The starting design was a nanobody that lay across the β-strands of its target, a putative LOV domain-containing protein from Petrosaviidae, with CDR3 reaching toward a neighbouring helix. Every structure and binding outcome described here was computed, and none was measured.

Target: MTTDVEHTESWERAEREKDIRQGIDLATTLERIEKNFVITDPRLPDNPIIYASDSFIELTEFSREEILGRNCRFLQGPDTDQGTVEKIRAAIREQREITVQLINYTKSGKKFWNLFHLQPMRDQKGELQYFIGVQLDGK

Starting nanobody: QVQLQESGGGLVQAGGSLRLSCVASGRSFSGDIMVWFRQAPGKERKFVAAISSSGTDYAESVKGRFTISRDNAKNTVHLQMNSLKPEDTAVYYCHSYNPGTLDDYWGKGTQVTVSS

Folding the sequences together gives this model.
């Protein structure tokens, strides 16, 4: 019994460590290609941002401390189309990718168009690990 | 070796049309998001049009005038530009992003000049 419990916990720990390494490799790859991006964890409440690229922080004018742990909706504002926001919510629920344009706001209130691609990242078993939000319109 | 090569640019009078092509090589691009950008002298590069599995998207300034399409068999994406205006004058760049591999590529650009 003790051995069975330790074996089960060891498998869960090994899976967690593999998930973390995948996330690190993902962020490293995206930083290398200099994309503005965030990574979110849909297994945590409200799908919070767990990583934001340096260029994302510079573009949005929010500090890393203000971004981490929050859902991306803080970038929305009065002119952000809610129909587009609902399409993003649907894609998250359905664990599928989507490409859309939407208006986002910097901390100082400056509007900008964001060509946004949301993509799920799965482990080798096909289980959802992360979402990646990538800004495609170059900044 | 992966490459994107634009063609079809040139000089055209306002109201005219041009068709840009971006030919990809080195692998299949059917799974990529393909994007056209443009950059006028002294200005920031701006989004024009994108085609993905989600369909197509256009900058507001080109909606109804420009059409993006792709031919996966020829590994090519096109931008049909109608009703051209002097403000469409720019270098047009083809860009690819693959969500699976996280690779991206840029073409060298093709000049479009619209005279009044």
């Amino acid at each position: 019994m003790t051995t069975d419990v330790e074996h089960t916990e060891s498998w869960e720990r090994a899976e967690r460590e593999k998930d973390i390494r995948q996330g690190i490799d993902l962020a490293t790859t995206l930083e290398r290609i200099e994309k503005n991006f965030v990574i979110t964890d849909p297994r945590l409440p409200d799908n919070p941002i767990i990583y934001a690229s340096d260029s994302f922080i510079e573009l949005t004018e929010f500090s890393r401390e203000e971004i981490l742990g929050r859902n991306c909706r803080f970038l929305q504002g009065p002119d952000t189309d809610q129909g587009t926001v609902e399409k993003i919510r649907a894609a998250i629920r359905e664990q599928r990718e989507i490409t859309v344009q939407l208006i986002n706001y910097t901390k100082s209130g400056k509007k900008f168009w964001n060509l946004f691609h949301l993509q799920p990242m799965r482990d080798q078993k096909g289980e959802l690990q992360y979402f990646i939000g990538v800004q495609l319109d170059g900044k | 070796q992966v490459q994107l090569q634009e063609s079809g640019g040139g000089l055209v009078q306002a109201g005219g049309s041009l068709r840009l092509s971006c030919v990809a090589s080195g692998r299949s691009f059917s799974g990529d998001i393909m994007v056209w950008f443009r950059q006028a002298p002294g200005k920031e590069r701006k989004f024009v049009a994108a085609i993905s599995s989600s369909g197509t998207d256009y900058a507001e300034s080109v909606k109804g005038r420009f059409t993006i399409s792709r031919d996966n068999a020829k590994n090519t994406v096109h931008l049909q530009m109608n009703s051209l205006k002097p403000e469409d004058t720019a270098v047009y760049y083809c860009h690819s992003y693959n969500p699976g591999t996280l690779d991206d590529y840029w073409g060298k650009g093709t000049q479009v000049t619209v005279s009044s």

Residues are numbered sequentially along each chain, without an antibody numbering scheme. CDR2 hydrogen-bonded to target Glu97, Thr99 and Gln101, while CDR1 and the framework covered target Leu115, His117, Leu136 and Asp137. CDR3 engaged target Lys35, Gln119 and Val134, along with the helix around Leu30.

## Design 1: Four CDR3 edits

Binder Tyr97 was changed to Phe, Asn98 to Ser, Asp103 to Asn and Asp104 to Glu. The tyrosine had hydrogen-bonded to target Gln119 and touched Val134 and Leu136, Asp104 had formed a salt bridge with target Lys35, and the other two had lacked stable contacts. In silico, affinity improved over the starting design, and this variant became the baseline.

Phe97 gave up the hydrogen bond but extended its packing to target Lys35, and Glu104 kept the salt bridge. A nonpolar ring may have suited this largely hydrophobic patch, although no edit could be credited individually.

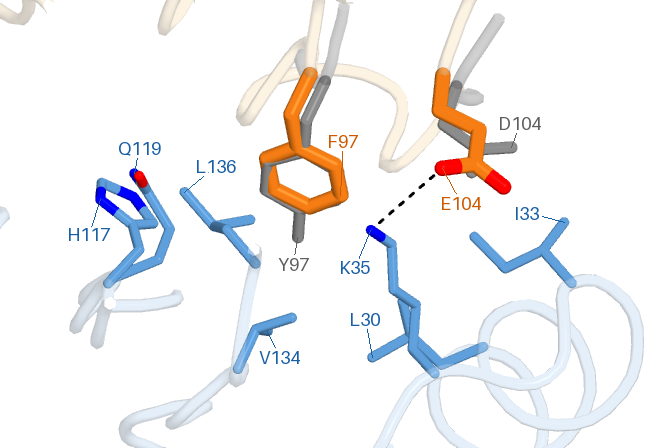
Tyr97 to Phe and Asp104 to Glu (old side chains gray, new orange), with target Lys35, Gln119, Val134 and Leu136 in blue. In every panel, a dashed line is a polar contact in that particular model; the discussion ignores those that don't recur across predictions.

## Design 2: Ser53 to Glu

Binder Ser53 had hydrogen-bonded to target Glu97. With glutamate swapped in, the nanobody ended up a weaker predicted binder than the baseline. Two negative charges now sat close together, so repulsion had probably replaced the hydrogen bond.

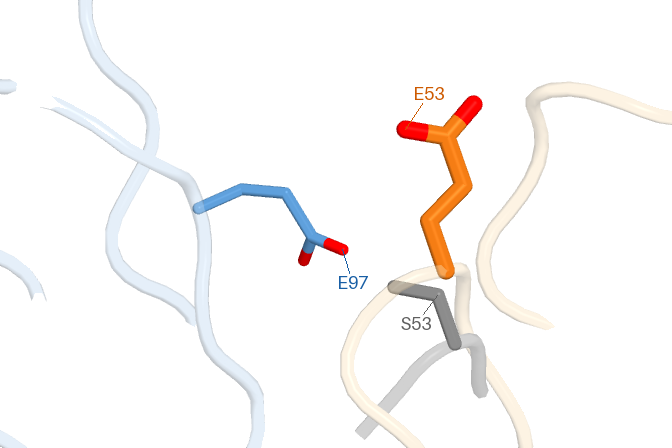
Ser53 to Glu, beside target Glu97.

## Design 3: Ser54 to Leu

Binder Ser54 had rested against target Thr99 and hydrogen-bonded to its backbone. Leucine was evaluated in its place, and the prediction was strongly unfavorable. No reliable binding arrangement emerged. Leucine lacks a hydroxyl for that bond, and its bulk may also have crowded the strand.

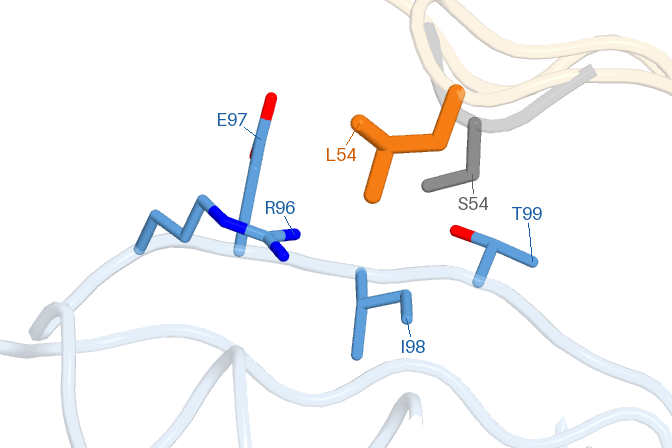
Ser54 to Leu, overlaid on the baseline pose near target Glu97, Ile98 and Thr99.

## Design 4: Four CDR2 edits

Binder Ser52 was changed to Ala, Ser54 to Arg, Asp57 to Ser and Ala59 to Asp. Both serines had contacted target Thr99, Asp57 had touched target Val100, Gln101 and Leu115, and Ala59 had grazed Gln101. Computed affinity declined sharply from the baseline. The complex was too uncertain to interpret, leaving the responsible edits unknown.

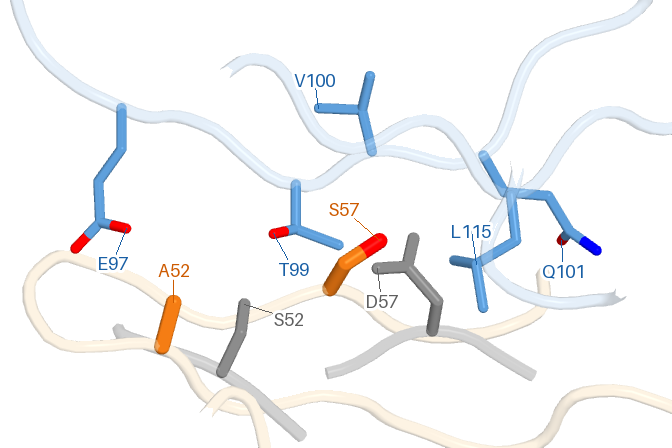
Asp57 to Ser and Ser52 to Ala, near target Thr99, Val100, Gln101 and Leu115.

## Design 5: Ser54 to Gly

This edit removed the binder side chain that had met target Thr99. The nanobody ended up a much weaker predicted binder. Gly54 made no lasting contact, and binder Asp57 lost touch with target Leu115. Since both larger and smaller replacements fared badly, the missing hydroxyl was the likeliest common cause.

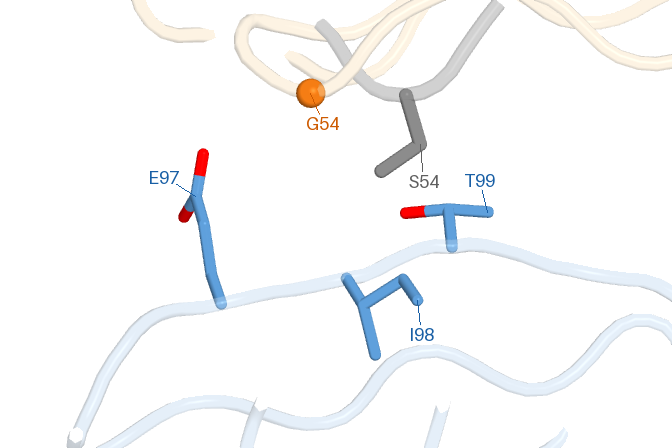
Ser54 to Gly, beside target Glu97, Ile98 and Thr99.

## Design 6: Edits in all three CDRs

Binder Ile33 was changed to Asn, Ser52 to Arg, Ser53 to Met and Pro99 to Leu. On the target, the isoleucine had touched His117 and Leu136, the serines Thr99 and Glu97, and the proline Gln119. The predicted effect on binding was strongly unfavorable. The nanobody could not be placed reliably, so contacts offered no explanation.

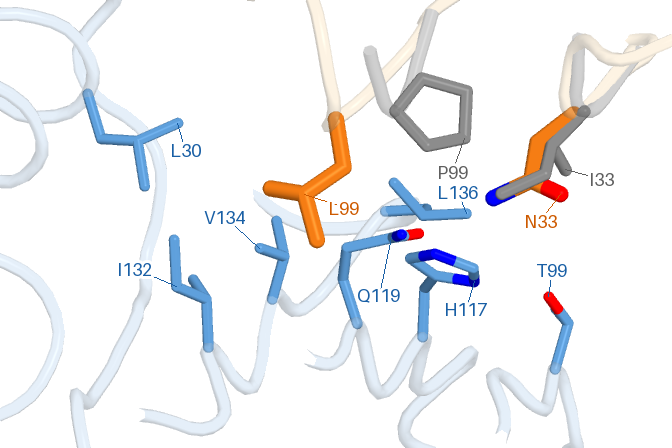
Pro99 to Leu and Ile33 to Asn, overlaid on the baseline pose near target His117, Gln119 and Leu136.

## Design 7: Ser52 to Asp

Binder Ser52 had packed against target Thr99. In silico, the aspartate variant's affinity fell far below the baseline. Asp52 hydrogen-bonded to that threonine's side chain and backbone, but it approached target Glu97, and binder Ser54 lost its own hydrogen bond. Repulsion and the lost bond probably outweighed the gains.

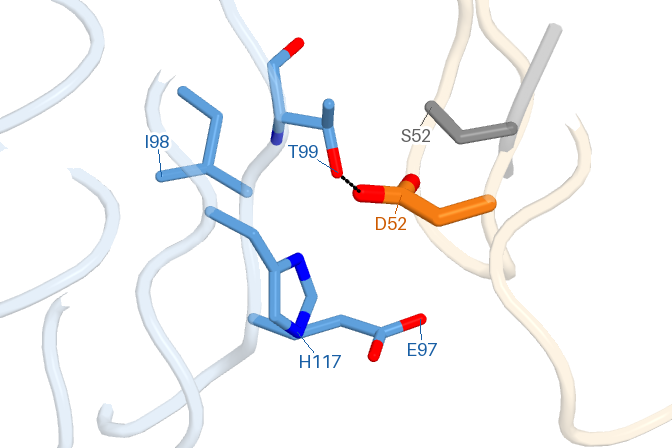
Ser52 to Asp, near target Glu97 and Thr99.

## Design 8: Edits in CDR2 and CDR3

Binder Ser52 was changed to Ala, Ser54 to Thr, Asp57 to Thr and Glu104 to Asp. The first three had lined the target strand from Thr99 to Gln101, and the glutamate had paired with target Lys35. The result was a much weaker predicted binder, with no trustworthy pose. Even modest substitutions may have disturbed the fit when combined.

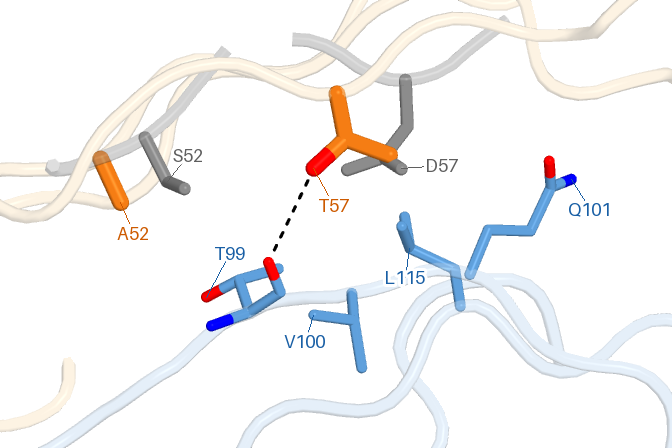
Asp57 to Thr and Ser52 to Ala, near target Thr99, Val100, Gln101 and Leu115.

## Design 9: Ala50 to Met

Binder Ala50 had sat against target Leu115. Methionine was evaluated there, and the computed verdict was strongly unfavorable. Met50 reached target Thr99 instead, and binder Ser54 lost its hold on that residue. The longer side chain seemed to have disrupted the seating of CDR2.

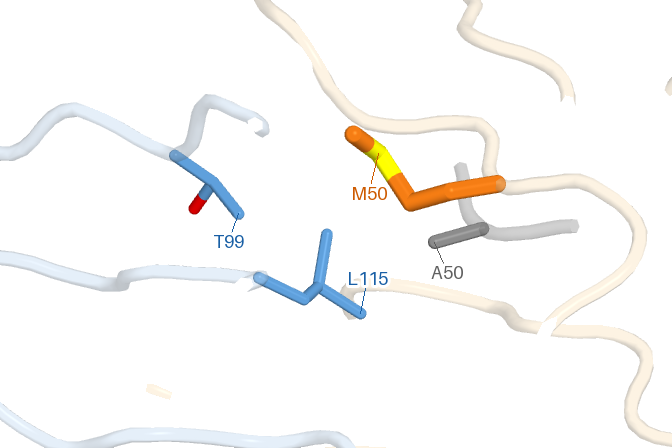
Ala50 to Met, with target Thr99 and Leu115.

## Design 10: Three CDR2 edits and Pro99

Binder Ser53 was changed to Arg, Ser54 to His, Tyr58 to Asn and Pro99 to Thr. These had contacted target Glu97, Thr99, Gln101 and Gln119, respectively. Modelled affinity declined steeply, and the pose was uncertain. Losing the Ser54 hydroxyl plausibly contributed, although this design did not isolate it.

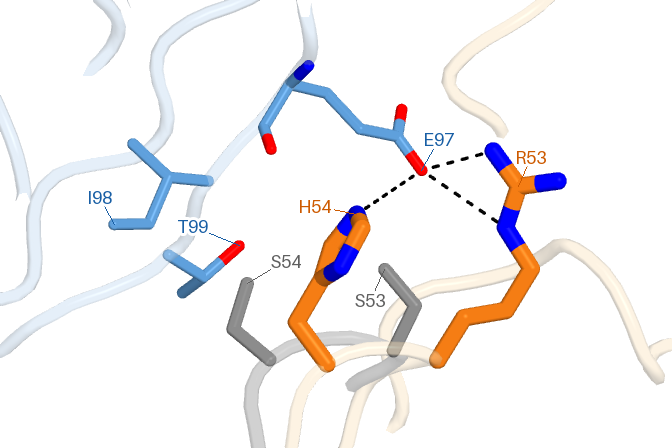
Ser54 to His and Ser53 to Arg, beside target Glu97, Ile98 and Thr99.

## Design 11: Asp57 to Phe

Binder Asp57 had touched target Val100, Gln101 and Leu115 and hydrogen-bonded to the Gln101 backbone. With phenylalanine swapped in, the nanobody ended up a stronger predicted binder and became the new baseline.

The ring lost the hydrogen bond but kept those neighbours and added target Thr99. Binder Ser52 gained a hydrogen bond to that threonine, while binder Val35 and Ala50 parted from target Leu115. Broad aromatic packing was apparently worth more than the aspartate's bond, perhaps because partly burying a charge carries a cost.

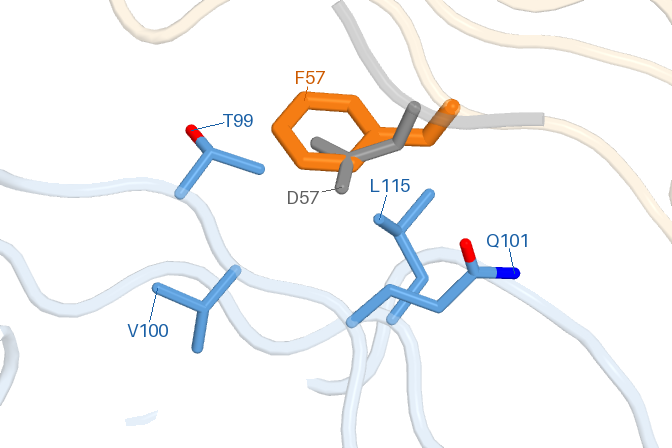
Asp57 to Phe, with target Thr99, Val100, Gln101 and Leu115.

## Design 12: Phe97 to Leu

Binder Phe97 had nestled against target Lys35, Val134 and Leu136. The predicted effect of leucine was strongly unfavorable relative to the new baseline. Leu97 only brushed the latter two residues, and binder Pro99 lost contact with target His117 and Gln119. Hydrophobicity alone seemed insufficient without the ring's size and shape.

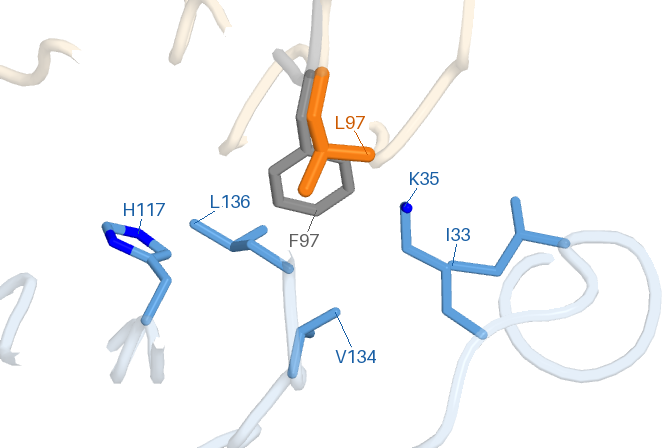
Phe97 to Leu, near target Lys35, Val134 and Leu136.

## Design 13: Four polar replacements

Binder Gly31 was changed to Asn, Phe57 to Asn, Phe97 to Asp and Pro99 to Thr. The glycine had lacked stable contacts, while the others had covered patches around target Val100, Val134 and His117, respectively. Computed affinity dropped far below the baseline. No dependable pose emerged, but removing both rings probably sacrificed important packing.

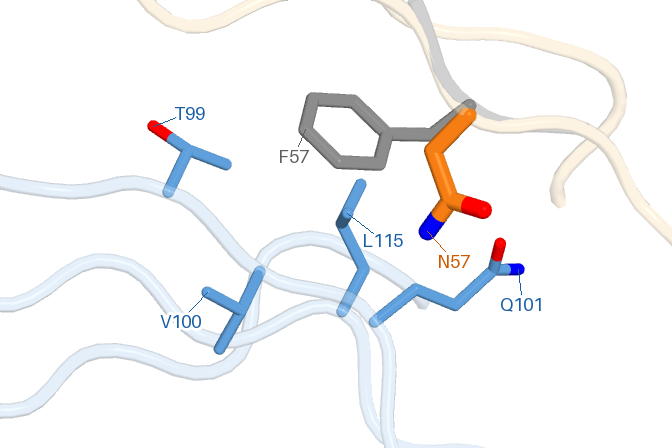
Phe57 to Asn, overlaid on the baseline pose near target Thr99, Val100, Gln101 and Leu115.

## Design 14: Tyr58 and three CDR3 edits

Binder Tyr58 was changed to Asn, Phe97 to Leu, Pro99 to Ser and Leu102 to Gly. The tyrosine's backbone had hydrogen-bonded to target Gln101, and the CDR3 residues had covered a surface spanning target Leu136, His117 and Leu30. The nanobody ended up a far weaker predicted binder.

Asn58 kept the backbone bond, but the pose shifted, the edited CDR3 residues only skimmed the target, and the salt bridge to target Lys35 broke. The smaller residues probably loosened the loop's grip, though Phe97 to Leu had already been damaging alone.

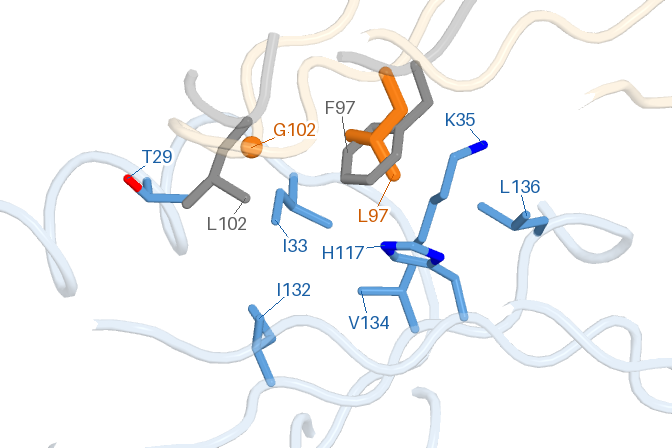
Leu102 to Gly and Phe97 to Leu, near target Thr29, Ile33, Ile132 and Leu136.

## Design 15: Ser52 to Thr

Binder Ser52 had touched and hydrogen-bonded to target Thr99. Threonine was evaluated in its place, and the prediction was unfavorable. Both interactions survived, so the local contacts did not explain the decline. The added methyl may have nudged the wider interface, where, among other changes, binder Phe57 lost target Gln101 and binder Phe97 traded target Leu136 for target Ile33.

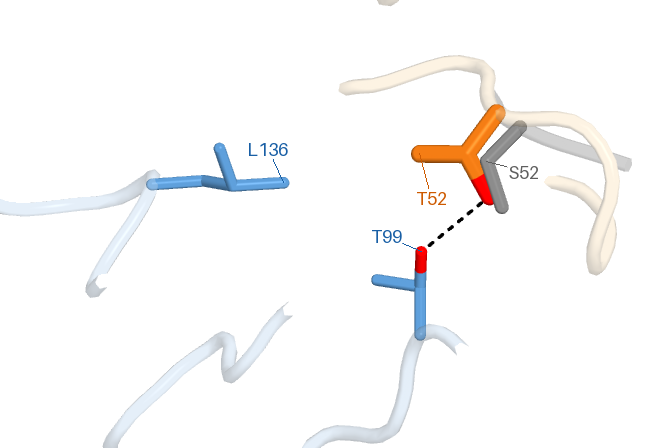
Ser52 to Thr, with target Thr99 and Leu136.

## Design 16: Three CDR2 edits and Leu102

Binder Ser53 was changed to Asn, Ser54 to Gly, Phe57 to Leu and Leu102 to Thr. The first three had lain along target Glu97 to Gln101, and Leu102 had touched target Leu30 and Ile132. In silico, affinity declined greatly from the baseline.

Asn53 made a backbone hydrogen bond to target Glu97 and Thr102 met the helix, but Gly54 and Ser52 lost target Thr99, and Leu57 missed target Leu115. Weaker CDR2 anchoring was a plausible cause, consistent with Ser54 to Gly alone.

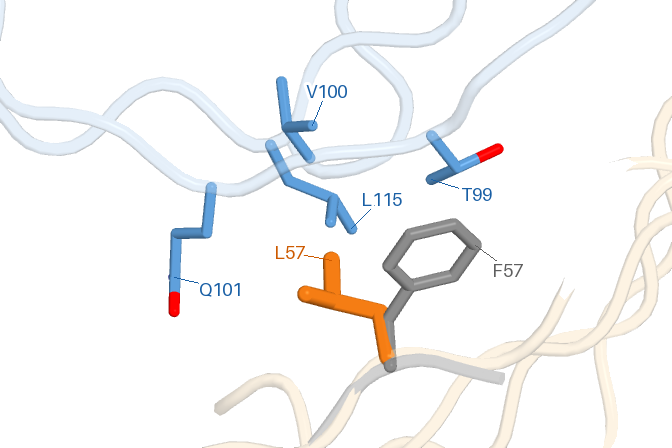
Phe57 to Leu, with the baseline binder overlaid on the new pose near target Thr99, Val100, Gln101 and Leu115.

## The best design

Design 11 was best overall, with far better predicted binding than the start. It carried Asp57 to Phe, Tyr97 to Phe, Asn98 to Ser, Asp103 to Asn and Asp104 to Glu, and its interface was modelled with confidence.

Final nanobody: QVQLQESGGGLVQAGGSLRLSCVASGRSFSGDIMVWFRQAPGKERKFVAAISSSGTFYAESVKGRFTISRDNAKNTVHLQMNSLKPEDTAVYYCHSFSPGTLNEYWGKGTQVTVSS

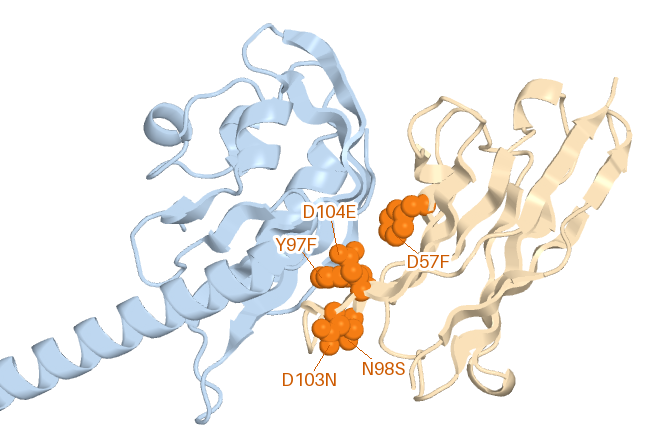
The final complex, with the target pale blue, the binder pale orange and side chains that differ from the start as orange spheres.

The predictions favored phenylalanine at binder positions 57 and 97, one covering target Thr99 to Gln101 and Leu115, the other target Lys35, Val134 and Leu136. They also favored small residues early in CDR2: alanine at 50 and serines at 52 to 54, with Ser52 and Ser54 hydrogen-bonding to target Thr99.

Supporting contacts, never tested by single edits, came from nonpolar binder Ile33, Phe37, Phe47, Pro99 and Leu102, from the Tyr58 backbone, and from His95 and acidic Glu104 at target Lys35. The predictions disfavored negative charge near target Glu97, added bulk at binder positions 50 and 52, loss of the Ser54 hydroxyl, and replacement of the Phe97 ring with a smaller side chain.